Client: My target is a glyoxalase/bleomycin resistance protein/dioxygenase from Actinomycetes, with this sequence: MSIETTTHINFDGQAREALDHYASVFGGEVASMTYGAMGATDEPAWADRIVFGQVTTEAGFRIMAFDVWPGQPYDQGSNAFYVYVHGDDAAEVERYWAGLLDGAEVRQPLGPSAWAPLAGQLRDRFGVVWALDVAAPQG

The starting design is an 82-residue minibinder: SERLRRDRRTLNFKMDAFEFILQQRDIARRNPGEAEAARARERVLDTIQSQLPELERIRERLRRGGLGDPAWDRFLRDLRDR

Co-folded model of the target and the binder:
Amino acid sequence: MSIETTTHINFDGQAREALDHYASVFGGEVASMTYGAMGATDEPAWADRIVFGQVTTEAGFRIMAFDVWPGQPYDQGSNAFYVYVHGDDAAEVERYWAGLLDGAEVRQPLGPSAWAPLAGQLRDRFGVVWALDVAAPQG
Amino acid sequence: SERLRRDRRTLNFKMDAFEFILQQRDIARRNPGEAEAARARERVLDTIQSQLPELERIRERLRRGGLGDPAWDRFLRDLRDR
């Protein structure tokens, strides 16, 4: 393997809740550090915010996250990026979809599409856009 | 062993975390903002460096267990020299 990539999704206060949610959806373990534990703040309201965290999923990928530093600008955007999950097992993809659906805005219901037997898109309750599909068999 | 697997996870996590945290601190220095926040931000290196003795012990356990990794050696050396 010559390179690896890791999704790093940032928040303005919701990183802990998001990491816990993704660990629940995809299966996995959360590891994190807080601003308080690192001495990175004197403000009690910031002590529990996440300065670095990750979920290592059972599927073998990682999601990293942090809450941006005090005074750093934060703009999640509306369509700046999506996280695209490509699966080869419909039941697994349906399970992830069901987990992500709680509190989500559905953009395209999970179902057959022109390019895939199963495809869907939603914006989850943290504002992250997820696209999921199962590829057609390629012969 | 189970202890060595936990040690490997810990060292990998802290390497990723500390490199990221120090990178973000350096970026944030461009706009320091309020003095108290800027001072707290500068303390992060001291906090990270205070963990070096523990990280060195973890690395030595992993090396003795046959699980040495040059990336850890470079990380700890760089952290020490900051």
């Amino acid at each position: 393997m010559s390179i690896e990539t890791t999704t790093h999704i940032n928040f303005d206060g919701q990183a802990r809740e998001a990491l816990d949610h993704y660990a629940s959806v995809f299966g996995g373990e959360v590891a994190s550090m807080t601003y308080g534990a690192m001495g990175a703040t004197d403000e009690p309201a910031w002590a529990d915010r996440i300065v670095f965290g990750q979920v290592t999923t059972e599927a073998g990928f990682r999601i990293m996250a942090f809450d941006v530093w005090p005074g750093q600008p934060y703009d999640q955007g509306s369509n700046a990026f999506y996280v695209y999950v490509h699966g080869d097992d419909a039941a697994e993809v349906e399970r992830y979809w069901a987990g992500l659906l709680d509190g989500a805005e559905v953009r395209q219901p999970l179902g057959p599409s022109a390019w895939a037997p199963l495809a869907g898109q939603l914006r989850d309750r943290f504002g992250v856009v997820w696209a999921l599909d199962v590829a057609a068999p390629q012969g | 062993s189970e202890r060595l697997r936990r040690d490997r996870r810990t060292l990998n996590f802290k390497m990723d975390a500390f490199e990221f945290i120090l990178q973000q601190r350096d970026i944030a220095r461009r706009n320091p903002g309020e003095a108290e926040a800027a001072r707290a931000r500068e303390r992060v290196l001291d906090t990270i460096q205070s963990q070096l003795p523990e990280l060195e012990r973890i690395r030595e356990r992993l090396r003795r267990g046959g699980l040495g990794d040059p990336a850890w050696d470079r990380f700890l050396r760089d952290l020490r020299d900051r």

How does it sit?

Consultant: It uses two helices. The first lays F13, A17, F20 and I21 across the target's strands, around target M33 and F52, while binder D16 forms a salt bridge with target R62. The second rests V44, T47 and I48 near target M38 and A40. Every structure here, and every gain, loss or lack of change, is a computed estimate rather than a measurement.

Client: What do R41->Y and V44->L do to the binder?

Consultant: The mutant ranks about the same, so the starting design remains the incumbent, our best so far. Position 41 trades contact with target W69 for a hydrogen bond to target Q72, and the larger leucine reaches target Y35, M38 and V51 as well as A40. However, the pose shifts and binder F18 loses its contacts, perhaps cancelling the gains.

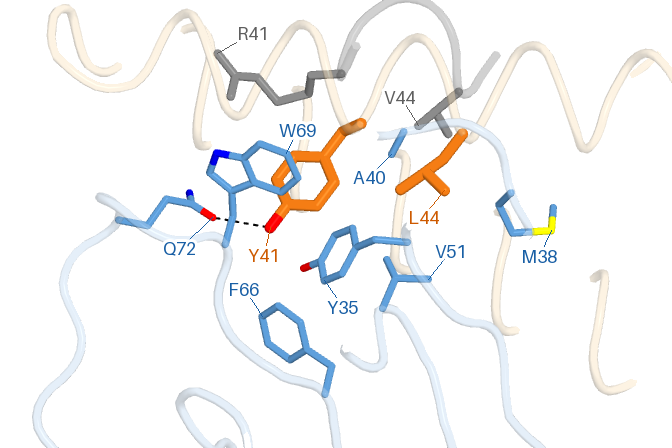
R41->Y and V44->L near target Y35, M38, V51 and Q72, with old side chains gray, new ones orange and target residues blue. Each close-up shows one of several predicted models, with close polar atoms joined by dashes; only those that persist from model to model count as bonds in the text.

Client: What about K14->Y with I48->S?

Consultant: This mutant ranks better and becomes the incumbent. Y14 lies against target M33 as the lysine did, and an aromatic ring may suit that sulfur-containing side chain better. The small serine nearly loses target M38. The pose also moves, letting binder E34 hydrogen-bond to target Q72. This pair alone cannot show which replacement helps.

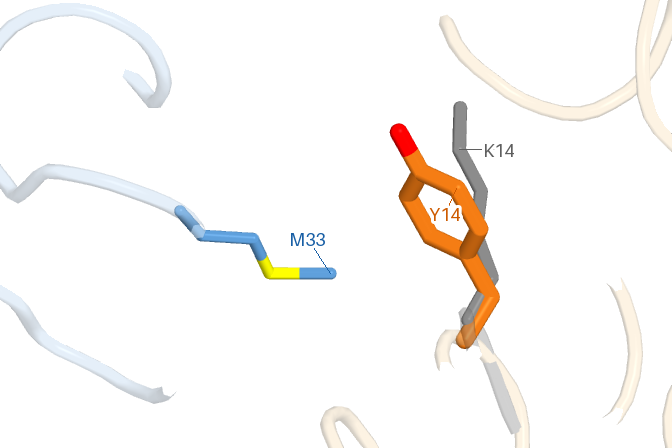
K14->Y beside target M33.

Client: And R9->M with F13->R?

Consultant: Predicted affinity falls sharply, and neither is kept. M9 still touches target E29 but cannot form the arginine's salt bridge. F13 covered target A31, S32, M33, F52, G53 and Q54, whereas R13 reaches only A31 and M33. A charged side chain probably suits this largely nonpolar patch poorly, though either replacement could contribute.

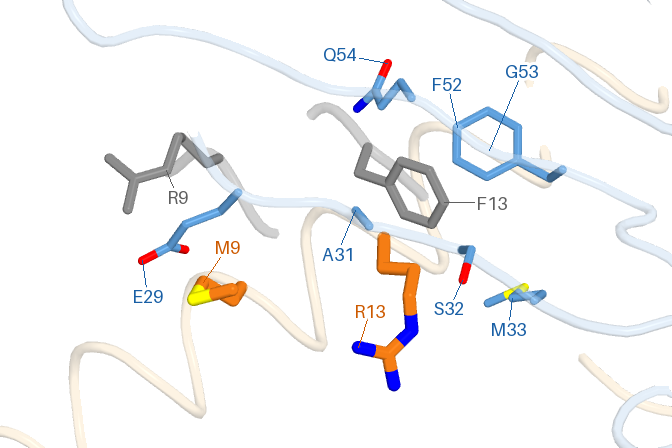
R9->M and F13->R with target E29, A31, M33 and F52.

Client: How does F13->Q fare alone?

Consultant: It ranks far worse and is dropped. The prediction gives no reliable placement for the binder, so the glutamine's contacts cannot be read. Exchanging the ring for a polar amide probably removes an anchor on the target's strands.

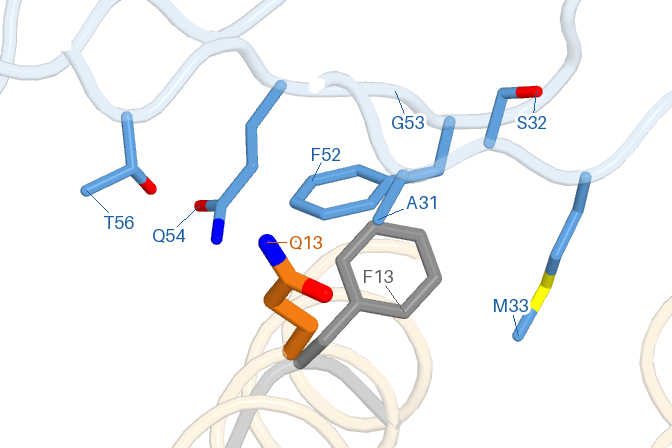
F13->Q, laid onto the earlier design's pose, with target A31, M33, F52 and Q54.

Client: On the second helix, what about A40->V and R43->A?

Consultant: They are predicted to be tolerated, leaving the incumbent in place. Valine touches target Y35 and W69, just as the alanine did. A43 gives up a hydrogen bond to the backbone of target A40 but still rests against that residue, so the bond appears dispensable here.

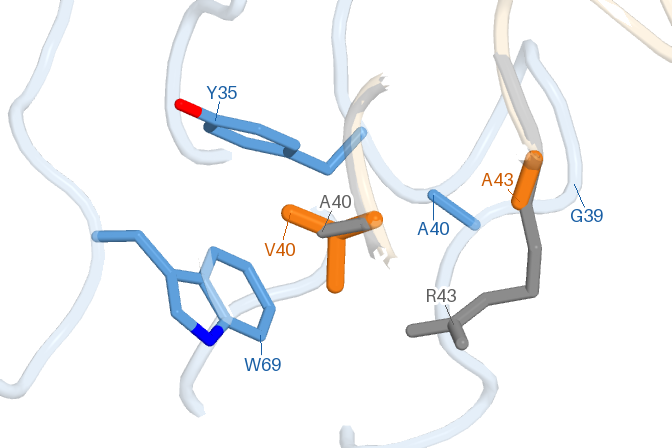
A40->V and R43->A near target Y35, A40 and W69.

Client: And A40->N with R43->A?

Consultant: That mutant is predicted to bind more weakly and is set aside. Asparagine keeps target W69 but loses target Y35. Since R43->A also appears in the valine mutant, the difference points to binder position 40, where a nonpolar side chain seems better suited to the aromatic neighbours.

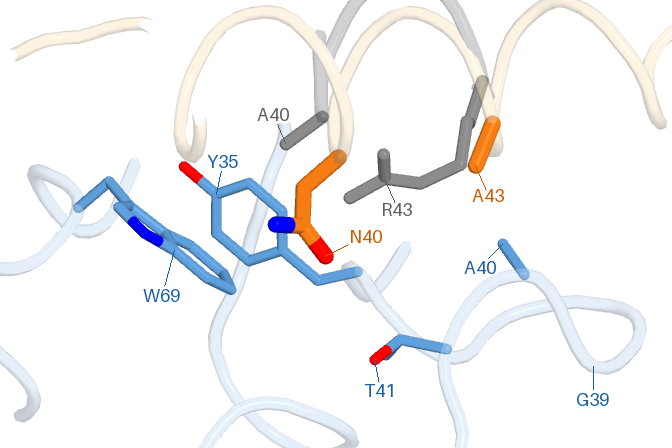
A40->N and R43->A near target Y35, A40 and W69.

Client: What happens with F13->M?

Consultant: It is predicted to be very damaging, so F13 stays. Methionine holds target A31, S32 and M33 but lets go of F52, G53 and Q54, and the pose shifts. Being hydrophobic is apparently not enough; a flexible chain may not cover the surface as a flat ring does.

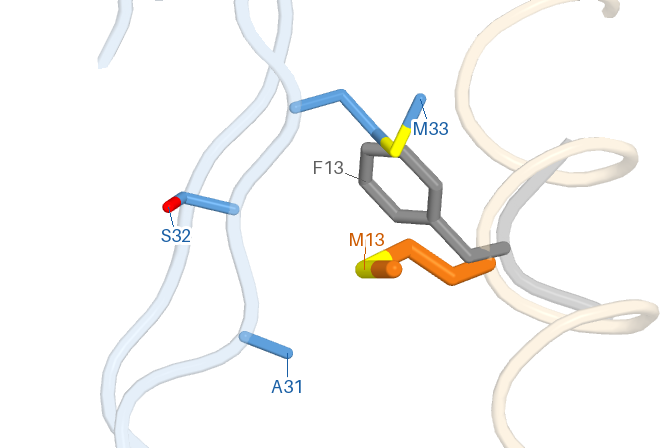
F13->M with target A31, S32 and M33, the old binder laid onto the new pose.

Client: And F13->G with F18->L?

Consultant: The mutant ranks far worse and is discarded. Glycine, having no side chain, only grazes target M33, while L18 keeps target M38 but loses M33. The binder settles differently, with Y14, A17 and I21 now meeting target M38. Emptying position 13 is a likely cause, although its effect is not separated from the leucine's.

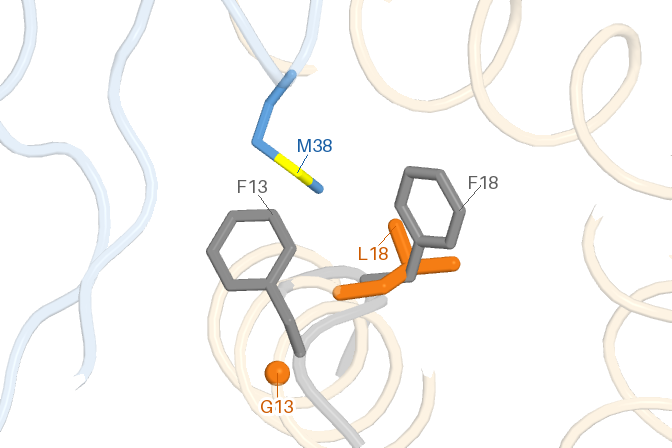
F13->G and F18->L with target M38, the old binder laid onto the new pose.

Client: What comes of E34->R and E36->K?

Consultant: Predicted affinity drops steeply, and both glutamates stay. R34, in the binder's loop, still hydrogen-bonds to target Q72, though it leaves target P73. Position 36 only brushes target W69 either way. These local changes hardly explain the drop. Reversing both charges may disturb an arginine-rich binder, and first-helix contacts with target M33, M38 and F66 do disappear.

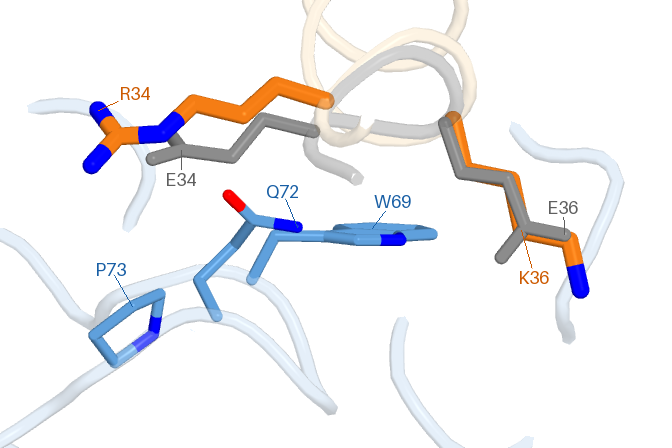
E34->R and E36->K near target W69, Q72 and P73.

Client: How about S48->I?

Consultant: Predicted affinity rises, making this the new incumbent. Where serine scarcely reached target M38, the restored isoleucine meets target M33, a natural hydrophobic partner, although binder F18 loses both methionines. The design now differs from the start only by K14->Y, which credits the earlier gain to the tyrosine.

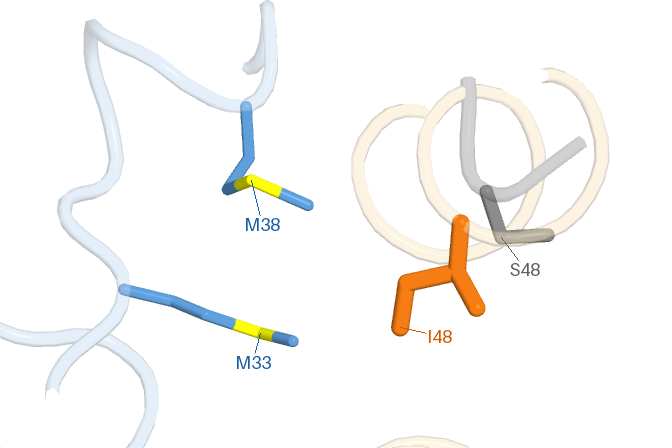
S48->I near target M33 and M38.

Client: Next, Q24->M with V44->A?

Consultant: The pair ranks worse and is not adopted. M24 makes firmer contact with target F66 than the glutamine did, but alanine largely vacates the valine's place against target M38 and V51. Binder R41 also loses its hydrogen bonds to target Y35 and Q72. Those losses plausibly outweigh the gain.

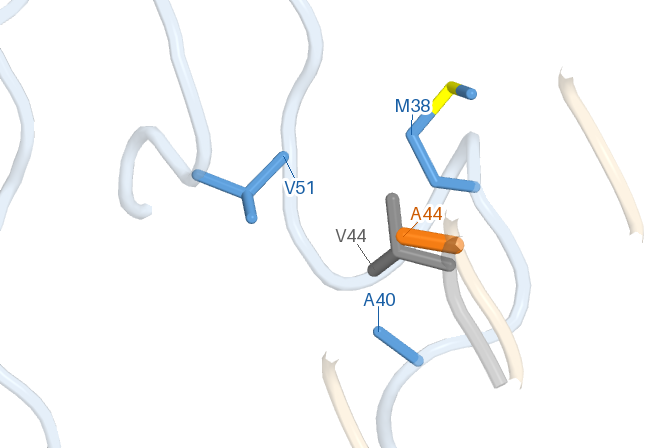
V44->A near target M38, A40 and V51.

Client: What do F13->L and E36->I give?

Consultant: A mutant predicted to bind more weakly, so the incumbent holds. Leucine retains target A31, S32, M33 and F52 but falls short of G53 and Q54. I36 makes no lasting contact, where the glutamate had little anyway. The reduced coverage at position 13 is the likelier explanation.

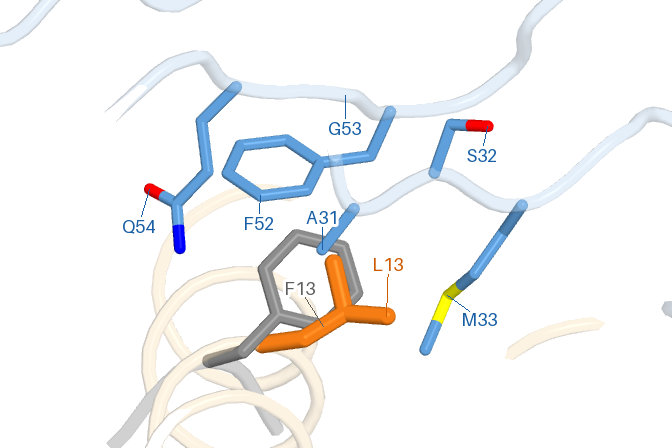
F13->L with target A31, M33, F52, G53 and Q54.

Client: And Y14->Q with A17->M?

Consultant: Together they are predicted to be damaging, and neither goes forward. Glutamine loses the tyrosine's hold on target M33. M17 adds target M38 to the alanine's M33 and F52, yet binder D16 and I21 lose packing on the strands. The bulkier residue may prop the helix away, compounding the loss of the ring.

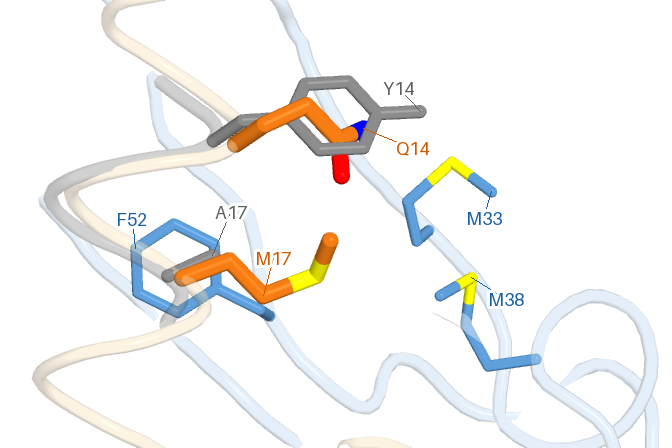
Y14->Q and A17->M near target M33, M38 and F52.

Client: What does F13->W do?

Consultant: Predicted affinity is essentially unchanged, and F13 is retained. Tryptophan covers the same target residues as phenylalanine, including F52, G53 and Q54. That supports the idea that this patch wants a broad aromatic face, with no evident benefit from a larger one.

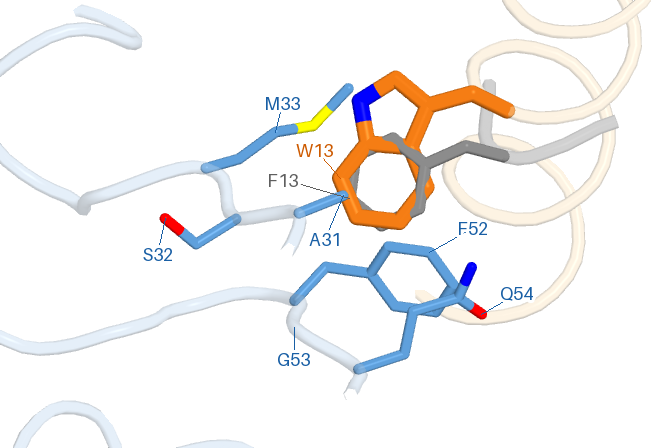
F13->W with target A31, M33, F52, G53 and Q54.

Client: And A17->E?

Consultant: It ranks far worse and is rejected. Alanine fits against target M33 and F52; glutamate keeps only F52, while binder D16 loses target M64 and binder I21 loses target V51 and F52. The likely problem is extra bulk and a charge in a tight, nonpolar spot.

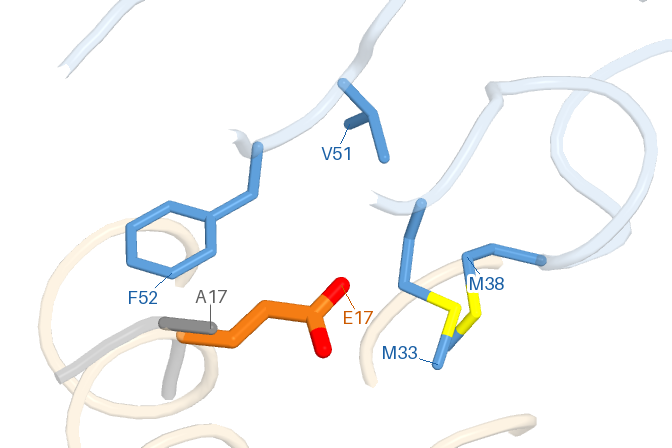
A17->E near target M33, M38, V51 and F52.

Client: How does F20->L compare?

Consultant: It is predicted to be tolerated, without displacing the incumbent. Leucine keeps target H8 and F52 and loses F66, which binder Q24 picks up. A hydrophobic side chain without a ring seems sufficient here.

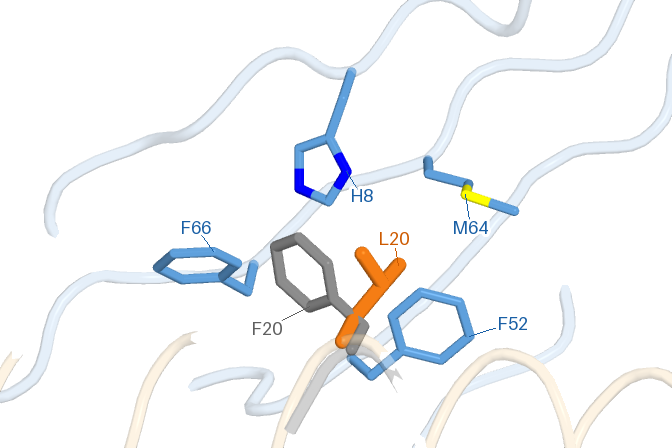
F20->L with target H8, F52, M64 and F66.

Client: What about R41->Y with I48->M?

Consultant: This mutant is predicted to bind more tightly and takes over as incumbent. The arginine hydrogen-bonded to target Y35 and Q72; tyrosine keeps a bond to Q72 and lays its ring against Y35, V51 and Q72. Position 48 switches from target M33 to M38. The added packing is a plausible benefit, but R41->Y brought no gain alongside V44->L, so the credit stays with the pair.

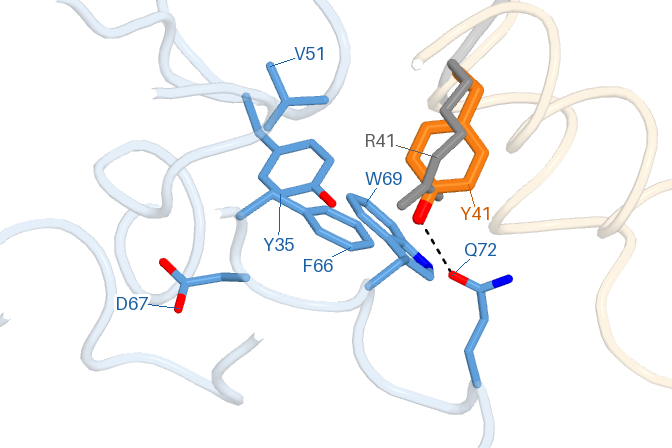
R41->Y among target Y35, V51, W69 and Q72.

Client: And A40->I with Y41->F?

Consultant: The ranking barely moves, so the incumbent stands. Isoleucine adds target Y35 and A40 to the alanine's contact with W69. Phenylalanine stays against target V51 and Q72 but loses Y35 and, lacking a hydroxyl, the hydrogen bond. Gains and losses may balance.

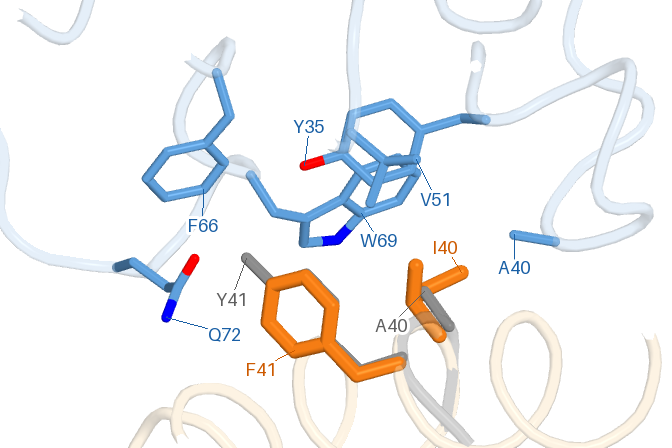
A40->I and Y41->F near target Y35, V51, W69 and Q72.

Client: What of F13->M with E36->M?

Consultant: They rank worse and are left out. M13 reaches target F52 this time but again misses G53 and Q54, and M36 has less contact with target W69 than the glutamate had. The result fits the earlier cost of F13->M alone.

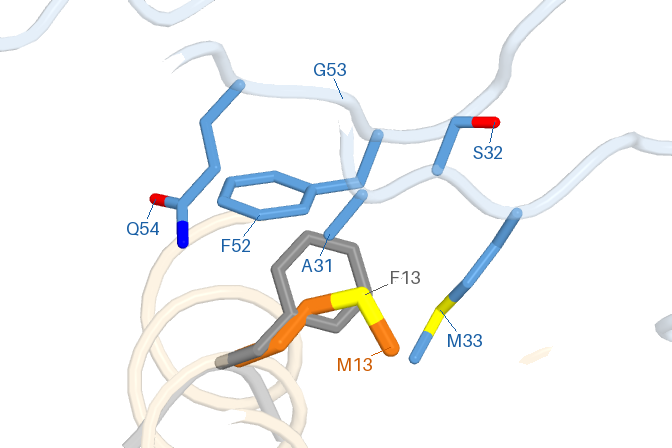
F13->M with target A31, M33, F52, G53 and Q54.

Client: Which design comes out best overall?

Consultant: The one carrying K14->Y, R41->Y and I48->M. It ranks far better than the start, and its interface is predicted with confidence. Its sequence is: SERLRRDRRTLNFYMDAFEFILQQRDIARRNPGEAEAARAYERVLDTMQSQLPELERIRERLRRGGLGDPAWDRFLRDLRDR

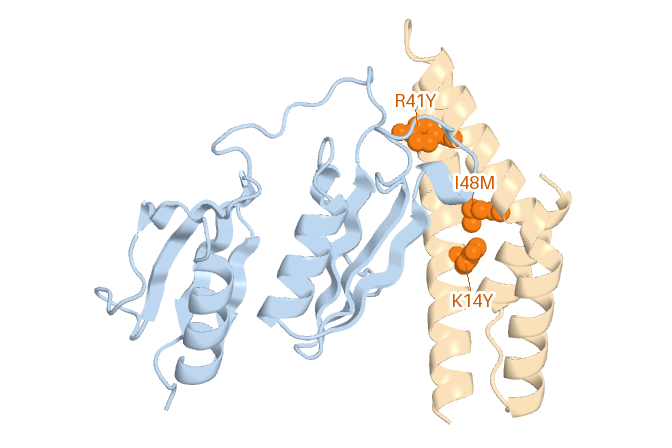
The final complex, with the target pale blue, the binder pale orange and side chains that differ from the start as orange spheres.

Client: So what does this target want from a binder?

Consultant: On the binder's first helix, the predictions favor phenylalanine or tryptophan at 13 to span the target's strands, tyrosine at 14 against target M33, and a small alanine at 17 over target M33 and F52. Position 20 accepts phenylalanine or leucine. The salt bridges from binder R9 and D16 to target E29 and R62 persist, though neither is tested alone.

On the second helix, they favor a nonpolar residue at 40 beside target W69, tyrosine at 41 near target Y35, V51 and Q72 in combination with methionine at 48, and valine at 44 against target M38 and V51.

They disfavor nonaromatic residues at 13, glutamate at 17, asparagine at 40, serine at 48, and turning both 34 and 36 positive. Enlarging 17 or shrinking 44 also looks unfavorable, though the evidence from methionine and alanine there comes only from paired replacements.